User: The target is a chemokine interleukin-8-like domain-containing protein from Clupeocephala, possibly just one domain of it.

Target sequence: MSLGNLGSDSRCRCIQTEGRRIGKLIEKVGIFPPSSHCKDTEIIATLKGSSKEICLDISAPWIKKFIEKMLAK

Starting nanobody: QVQLVESGGGLVQAGGSLRLSCAASGRTSSIALMGWFRQAQGKEREFVATILLGNGVPYYTNSVKGRFTISRDDATNTVYLQMNSLKPEDTAIYYCAAAPGVSIYVGRNFADEFYWGQGTQVTVSS

Structure prediction before any mutation:
């Protein structure tokens, strides 16, 4: 039930994040509010073509710049 | 529906400080991000600062980095913008903004999905 069961319903969607620079592969960016299962706001990218979802490492400098650019229009 | 109420604007001399606050009410459980945009006369509305509500990660436009600090009080759904070292170029109407949970195509304007306050005037005189 503890660490051995990571990814259960008592946890956030994002367990691992992508740190590599994948900005040009991103089709959509989702911002997900805090919930009863996750106190953090999660940022999840949808990739072009595959529609695969990847959690973004909000501490990565390129992600911070990417988000700021989307906010700046 | 979310209502945003700004306060704290006013007239201040260059080099001075102001603190803006914005309280959110209504369906606040769906809000993922809150922050501030501003619009100077004759200019487009521009991003100033935002903060992710869950983890408190802030984002700033380049011209305010090191001078403005955004913070939040999760208990009251209130965000604050501490504006220091104010310049005449900071003169604008400052709008509180809140984003719901949303997925946006890259290249689209995030602000199109936001809830907006009525705005509060900040005037910085030299």
């Amino acid at each position: 039930m503890s660490l051995g069961n990571l990814g259960s319903d008592s946890r956030c969607r994002c367990i691992q994040t992508e740190g590599r620079r994948i900005g040009k592969l991103i089709e959509k960016v989702g911002i997900f509010p805090p919930s009863s299962h996750c106190k953090d706001t999660e940022i999840i990218a949808t990739l072009k073509g595959s529609s695969k979802e990847i959690c973004l490492d909000i501490s990565a400098p390129w992600i911070k710049k990417f988000i700021e650019k989307m906010l700046a229009k | 529906q979310v209502q945003l109420v700004e306060s704290g604007g006013g007239l201040v001399q260059a080099g001075g400080s102001l603190r803006l606050s914005c309280a959110a009410s209504g369906r606040t459980s769906s809000i993922a991000l809150m922050g501030w945009f501003r619009q100077a006369q004759g200019k487009e509305r521009e991003f100033v600062a935002t903060i992710l509500l869950g983890n408190g990660v802030p984002y700033y436009t380049n011209s305010v980095k090191g001078r403005f600090t955004i913070s939040r009080d999760d208990a009251t759904n209130t965000v604050y913008l501490q504006m220091n070292s104010l310049k005449p170029e900071d003169t604008a109407i400052y709008y509180c903004a809140a984003a719901p949970g949303v997925s946006i195509y890259v290249g689209r304007n995030f602000a199109d999905e936001f809830y907006w306050g009525q705005g509060t005037q900040v005037t910085v005189s030299s």

Where is the binding site?

Model: It spans the target's strand from Glu27 to Ile31, its helix around Lys64 to Ala72, and nearby loop residues such as Pro34, Thr41 and Ile58. All structures and binding effects here are computed rather than measured, so they may be mistaken. Numbering is sequential along each chain and follows no antibody scheme.

User: Should the binder changes Ala32→Trp and Phe110→Val be avoided?

Model: As a pair, yes: predicted binding drops. In the binder's CDR3, Phe110 lies against target Val29, Ile31, Met70 and Leu71, while the smaller valine reaches only Met70. Trp32 in CDR1 packs against target Thr41 but loses the backbone hydrogen bond to it, and binder Lys65 loses its salt bridge to target Glu68. Either change could be responsible. The starting nanobody remains the working design.

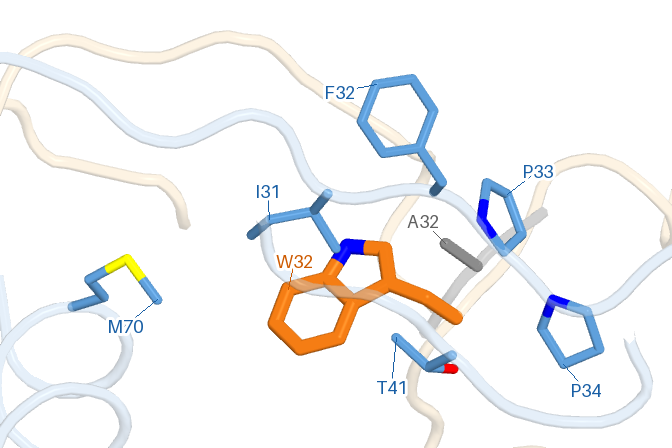
Ala32→Trp near target Ile31, Pro33 and Thr41, with the old side chain gray, the new one orange and target residues blue. Dashes in these pictures mark polar contacts in a single prediction; only those that persist from model to model count as bonds in the text.

User: Should a mutant with Leu33→Ile, Tyr59→Gly, Gly101→Tyr and Ser103→Leu bind worse than the working design?

Model: Yes, it is predicted to bind far worse. No reliable bound structure emerges, so only the old contacts offer clues. Tyr59 in CDR2 rests on the target's Lys64, Ile67, Glu68 and Leu71, and glycine has no side chain to cover that helix. The other positions had little contact, though added bulk at binder positions 101 and 103 might crowd the target strand.

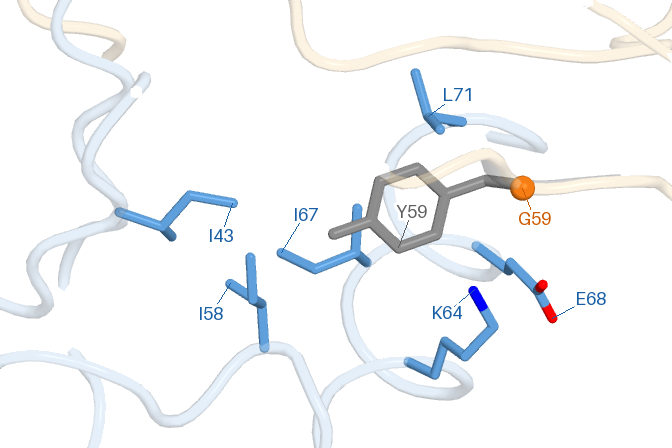
Tyr59→Gly, laid onto the earlier design's pose, beside target Lys64, Ile67, Glu68 and Leu71.

User: Tell me if Leu33→Met, Pro58→Val, Gly101→Met and Phe110→Trp compromise binding.

Model: Yes, modelled binding is compromised. Binder Met33 gains contact with target Leu71, and binder Met101 with target Phe32 and Pro33. However, Trp110 misses target Ile31, which phenylalanine reached, and hydrogen bonds to target Lys64, Thr41 and Glu68 disappear. The added nonpolar contact apparently cannot offset these losses.

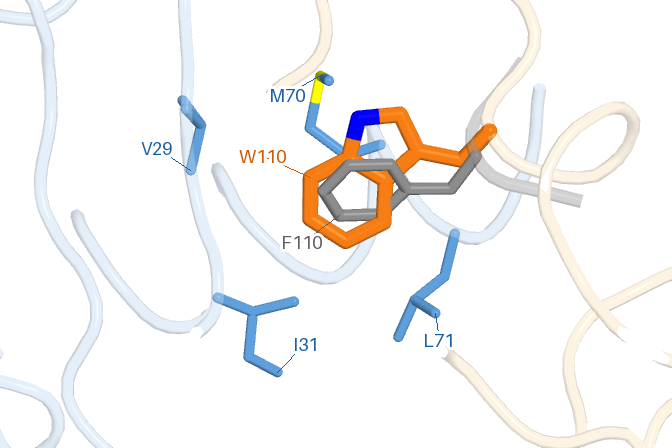
Phe110→Trp beside target Val29, Ile31, Met70 and Leu71.

User: Should I avoid combining Leu53→Phe, Tyr59→Ser, Ser103→Ala and Tyr105→Trp?

Model: Yes, binding is expected to fall. The binder's Phe53 gains packing against target Pro34 and hydrogen bonding to Thr41, while its Ala103 and Trp105 behave much like the residues they replace. But small, polar Ser59 lets go of the target helix, and binder Phe47 and Thr50 lose target Leu71. Uncovering the helix is a plausible cause.

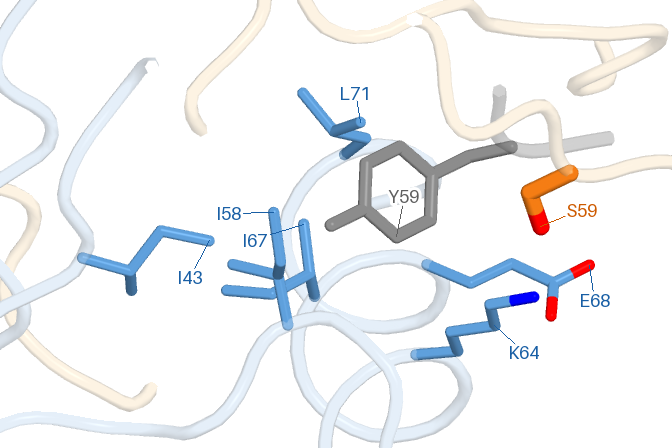
Tyr59→Ser with target Lys64, Ile67, Glu68 and Leu71.

User: Would the Leu53→Asn, Phe110→Arg mutant bind less well than the working design?

Model: Yes, it is predicted to bind worse. Asn53 in CDR2 meets target Pro34, and its backbone bonds to target Thr41. Binder Arg110, though, only grazes target Met70, Leu71 and Lys73. A charged group probably suits this greasy patch poorly, especially near a positive lysine.

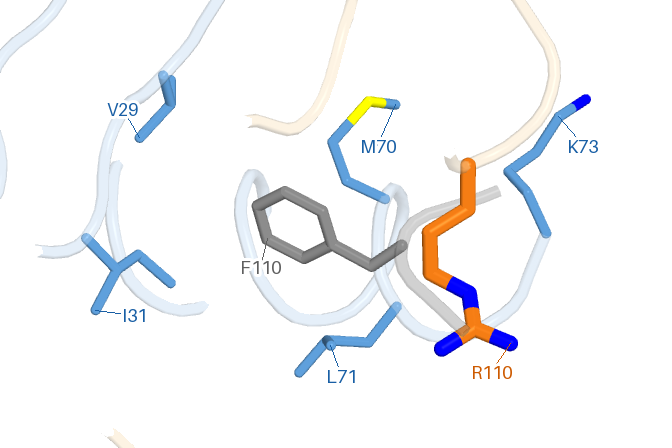
Phe110→Arg near target Val29, Ile31, Met70, Leu71 and Lys73.

User: Tell me whether Ser29→Leu, Thr50→Ile, Gly54→Glu and Val106→Thr weaken binding.

Model: Yes, computed binding weakens. Val106 in CDR3 nestles against target Ile26, Glu27 and Phe66. Threonine, similar in size but polar, keeps the backbone pairing and adds a hydrogen bond to Glu27, yet loses that packing, which may be the costly part. Elsewhere, binder Glu54 meets target Pro34 and Thr41, binder Ile50 keeps target Leu71, and binder Leu29 makes no lasting contact.

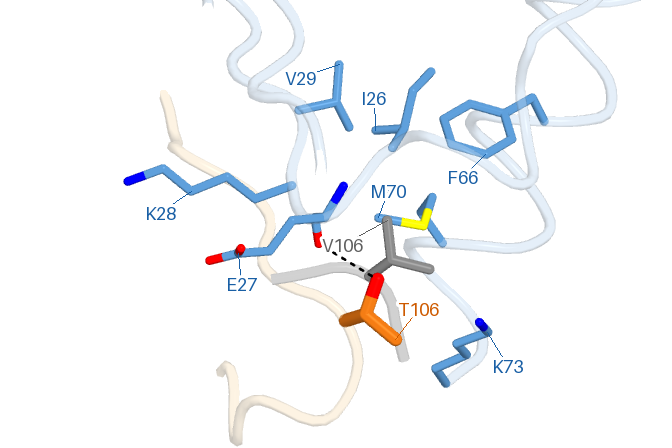
Val106→Thr among target Ile26, Glu27 and Phe66.

User: Is the combination of Gly54→Lys, Gly101→Phe, Tyr105→Trp and Phe110→Leu one to avoid?

Model: Yes, predicted binding drops sharply. The mutant cannot be placed on the target with confidence, so its contacts are unknown. Previously, binder Gly54 bonded to target Thr41, while binder Tyr105 lay along the strand and Phe110 bridged strand and helix. Replacing glycines with large residues could distort CDR2 and CDR3, but no change is isolated.

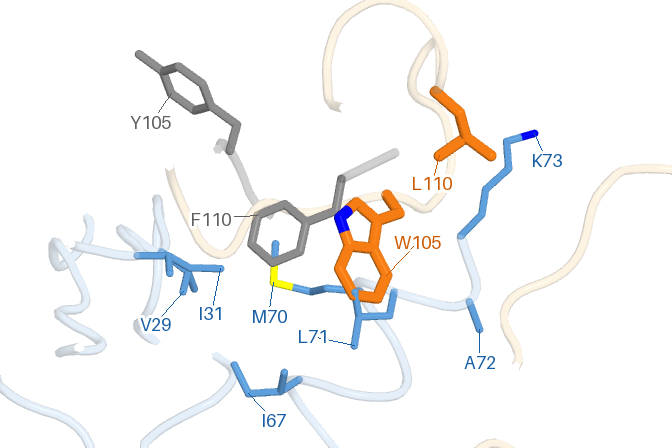
Phe110→Leu and Tyr105→Trp, laid onto the earlier design's pose, with target Val29, Ile31, Met70 and Leu71.

User: Should Tyr105→Phe with Asn109→Thr bind worse than the working design?

Model: No, it is expected to bind about the same. Binder Phe105 rests on target Glu27 and Lys28 as tyrosine did, suggesting the hydroxyl is dispensable. Binder position 109 only brushes target Lys73 either way. A backbone hydrogen bond from binder Tyr60 to target Glu68 is lost without evident cost. The working design is still the starting sequence.

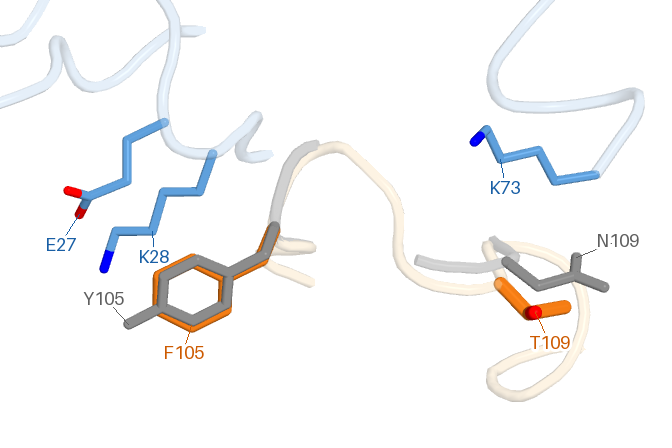
Tyr105→Phe and Asn109→Thr with target Glu27, Lys28 and Lys73.

User: Tell me if Ile31→Phe, Tyr59→Phe, Ser103→Gly and Phe110→Ile in the binder compromise binding.

Model: They don't; they strengthen predicted binding, and this mutant becomes the working design. Binder Phe59 keeps tyrosine's helix contacts and adds target Ile58, so a ring without the hydroxyl may suit this largely nonpolar surface. Binder Phe31 and Gly103 hardly engage the target. Binder Ile110 retains only target Leu71, and some framework and CDR2 packing is lost, so the contacts do not fully explain the gain.

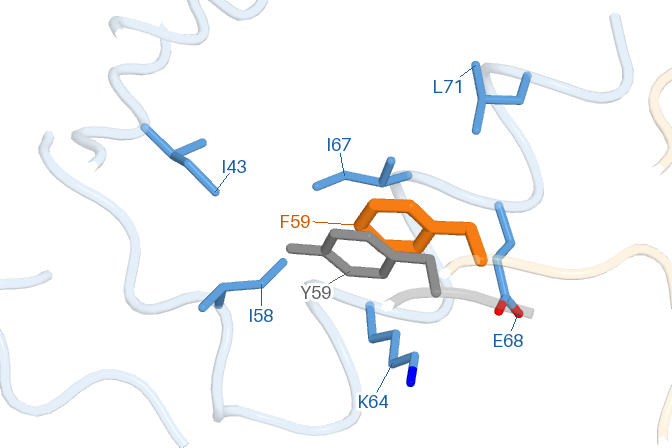
Tyr59→Phe beside target Ile58, Lys64, Ile67, Glu68 and Leu71.

User: Should Pro58→Thr, Ile104→Arg, Tyr105→Phe and Ile110→Arg be avoided?

Model: Together, yes: modelled binding declines. Binder Ile104 pairs backbone to backbone with target Val29 and leans on Met70, and arginine loses both interactions. Binder Arg110 gives up target Leu71. Meanwhile binder Thr58 preserves the backbone bond to target Lys64, and binder Phe105 shifts to target Met70. The arginines are the likelier culprits, since they put charge where nonpolar side chains met the helix.

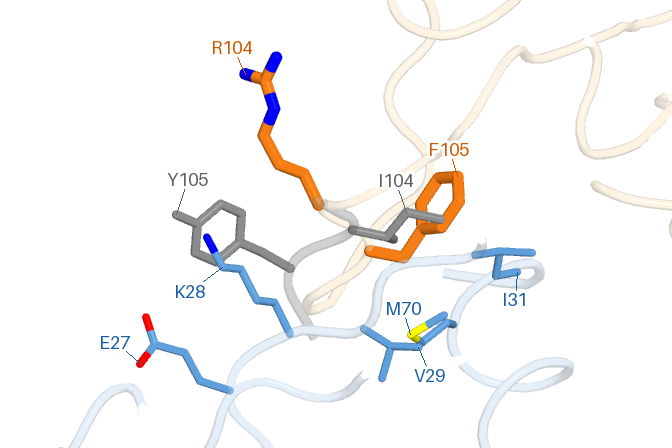
Tyr105→Phe and Ile104→Arg with target Glu27, Lys28, Val29 and Met70.

User: Would a mutant carrying Phe59→Gln and Val106→Lys bind worse than the working design?

Model: Yes, far worse by prediction, with no dependable bound arrangement. Binder Phe59 had covered the target's helix and Ile58, while binder Val106 sat against target Ile26 and Phe66. Polar or charged replacements probably remove hydrophobic anchoring from CDR2 and CDR3 at once.

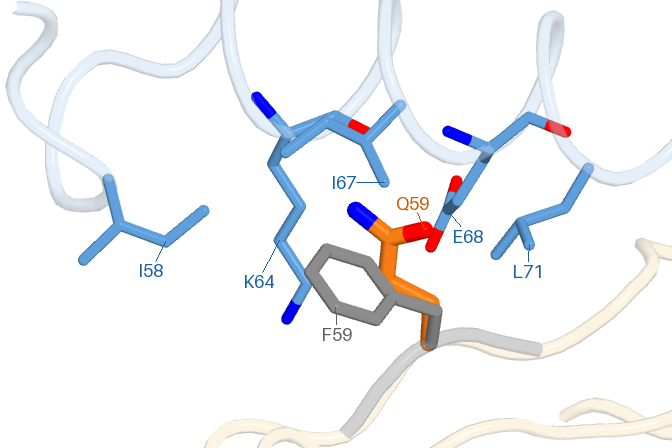
Phe59→Gln, laid onto the earlier design's pose, with target Ile58, Lys64, Ile67, Glu68 and Leu71.

User: Tell me whether Leu53→Ala and Arg108→Glu harm binding.

Model: They don't; computed binding improves, and both join the working design. Binder Leu53 had no stable contact, whereas alanine meets target Pro34 and bonds through its backbone to Thr41, perhaps because a small side chain lets CDR2 settle closer. Binder Glu108 only skims target Lys73, as arginine did, though reversing the charge could ease repulsion. Binder Val102 also gains packing and backbone pairing with target Ile31, and binder Ile110 reaches target Met70.

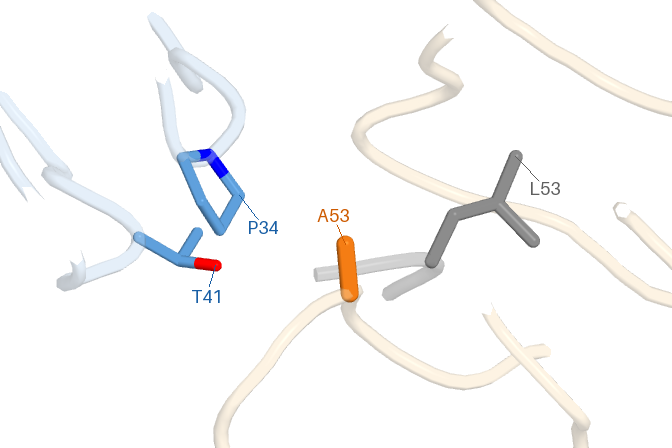
Leu53→Ala beside target Pro34 and Thr41.

User: Should I steer clear of Ser30→Tyr, Leu52→Met, Gly103→Ser and Gly107→His?

Model: No, they boost predicted binding and are all carried forward. In CDR2, Leu52 rested only on target Thr41, while the longer, flexible methionine also reaches target Ile31, Ile43 and Ile58. Tyr30 in CDR1 packs against target Pro34, which serine merely brushed. Binder Ser103 and His107 make little or no contact, so fuller packing at positions 52 and 30 is the likeliest explanation, though neither is tested alone.

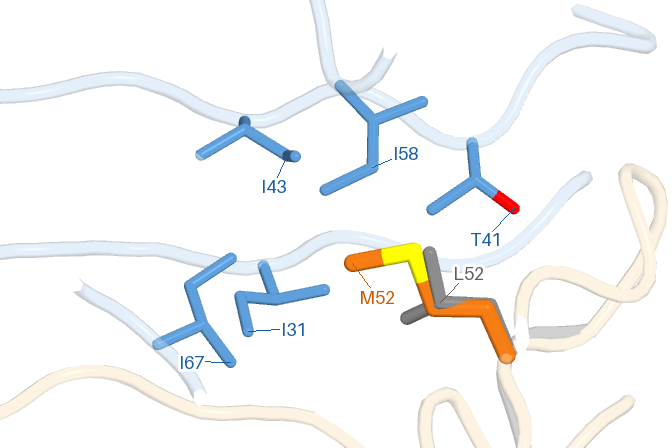
Leu52→Met among target Ile31, Thr41, Ile43 and Ile58.

User: Should the mutant with Thr50→Ile, Ser103→Leu, Ile104→Thr and Phe114→Ile bind worse than this working design?

Model: Yes, it is expected to bind far worse, and no trustworthy complex is obtained. Binder Thr50 and Phe114 both touched target Leu71, and binder Ile104 held target Val29 and Met70. Reshaping them together may spoil the fit around the helix. Leu103 also appeared in an earlier mutant that fared very poorly, which casts suspicion on it without proving anything.

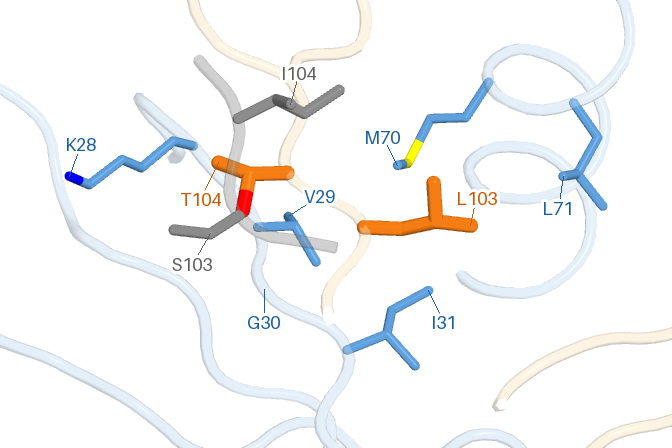
Ile104→Thr and Ser103→Leu with target Lys28, Val29, Gly30 and Met70.

User: Tell me if Asn55→Ser, Gly101→Leu, Val102→Gly and Tyr105→Ser compromise binding.

Model: Yes, predicted binding is severely compromised. Binder Gly102 loses valine's packing and backbone pairing with target Ile31, and binder Ser105 scarcely reaches target Glu27 and Lys28. Binder Leu101 picks up target Phe32, while binder position 55 stays marginal. CDR3 seems to loosen along the strand, and its Ile110 also loses target Met70.

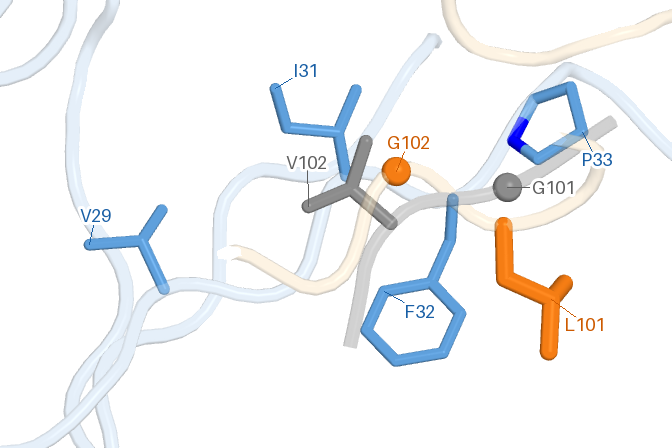
Val102→Gly and Gly101→Leu near target Val29, Ile31, Phe32 and Pro33.

User: Should Val102→Phe with Phe114→Gly be avoided?

Model: Yes, modelled binding drops. Binder Phe102 keeps both the backbone bond and the packing with target Ile31, but binder Gly114 has no ring to lay against target Leu71. That loss is the more visible explanation, although the extra bulk at 102 may contribute.

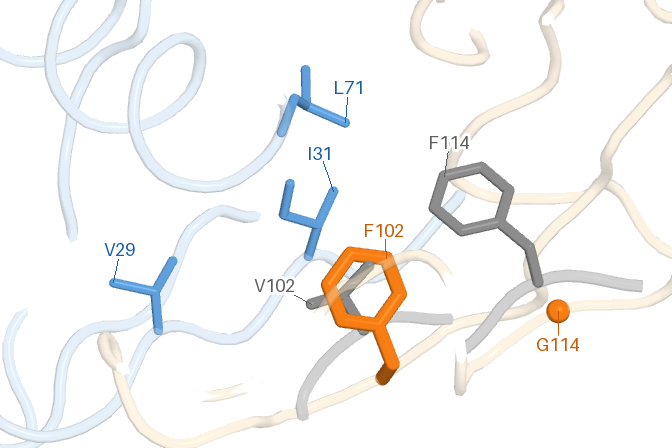
Val102→Phe and Phe114→Gly with target Val29, Ile31 and Leu71.

User: Which design comes out best overall?

Model: It is the one carrying Ser30→Tyr, Ile31→Phe, Leu52→Met, Leu53→Ala, Tyr59→Phe, Gly107→His, Arg108→Glu and Phe110→Ile, with position 103 back to serine. It is predicted to bind far better than the start, and its interface is modelled with confidence.

Its sequence: QVQLVESGGGLVQAGGSLRLSCAASGRTSYFALMGWFRQAQGKEREFVATIMAGNGVPFYTNSVKGRFTISRDDATNTVYLQMNSLKPEDTAIYYCAAAPGVSIYVHENIADEFYWGQGTQVTVSS

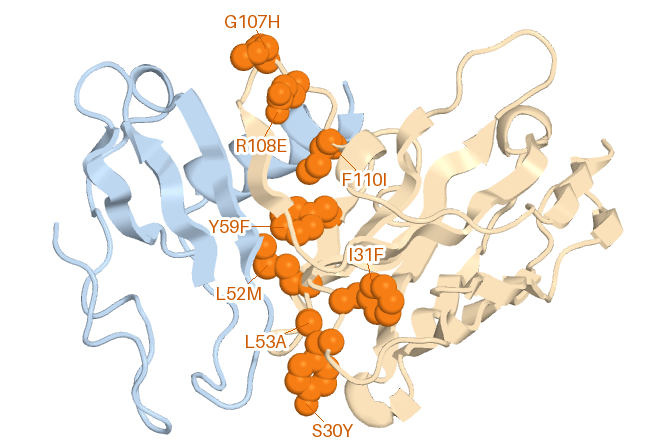
The whole final complex, with the target pale blue, the binder pale orange and side chains that differ from the start as orange spheres.

User: What does this target want from a binder?

Model: The predictions favor backbone pairing along its strand and nonpolar cover over its helix, though every mutant combines changes, so single-position preferences are inferences. Binder Val102, Ile104 and Val106 pair with target Ile31, Val29 and Glu27 and supply hydrophobic side chains, with an aromatic ring alongside at binder position 105.

Against the helix, they favor an aromatic residue at binder position 59, supported by the binder's Phe47, Thr50, Ile110 and Phe114 around target Leu71, plus the salt bridge from binder Lys65 to target Glu68. Shape may matter at 110, since valine, leucine and tryptophan there all appear in poorer mutants. Toward the target's loops, the favored binder has a long, flexible nonpolar residue at 52, a small one at 53 and a ring at 30.

The predictions argue against polar or charged replacements at binder positions 104, 106 and 110, removing the rings at 59, 105 or 114, glycine at 102, and bulky side chains at 101 or 103.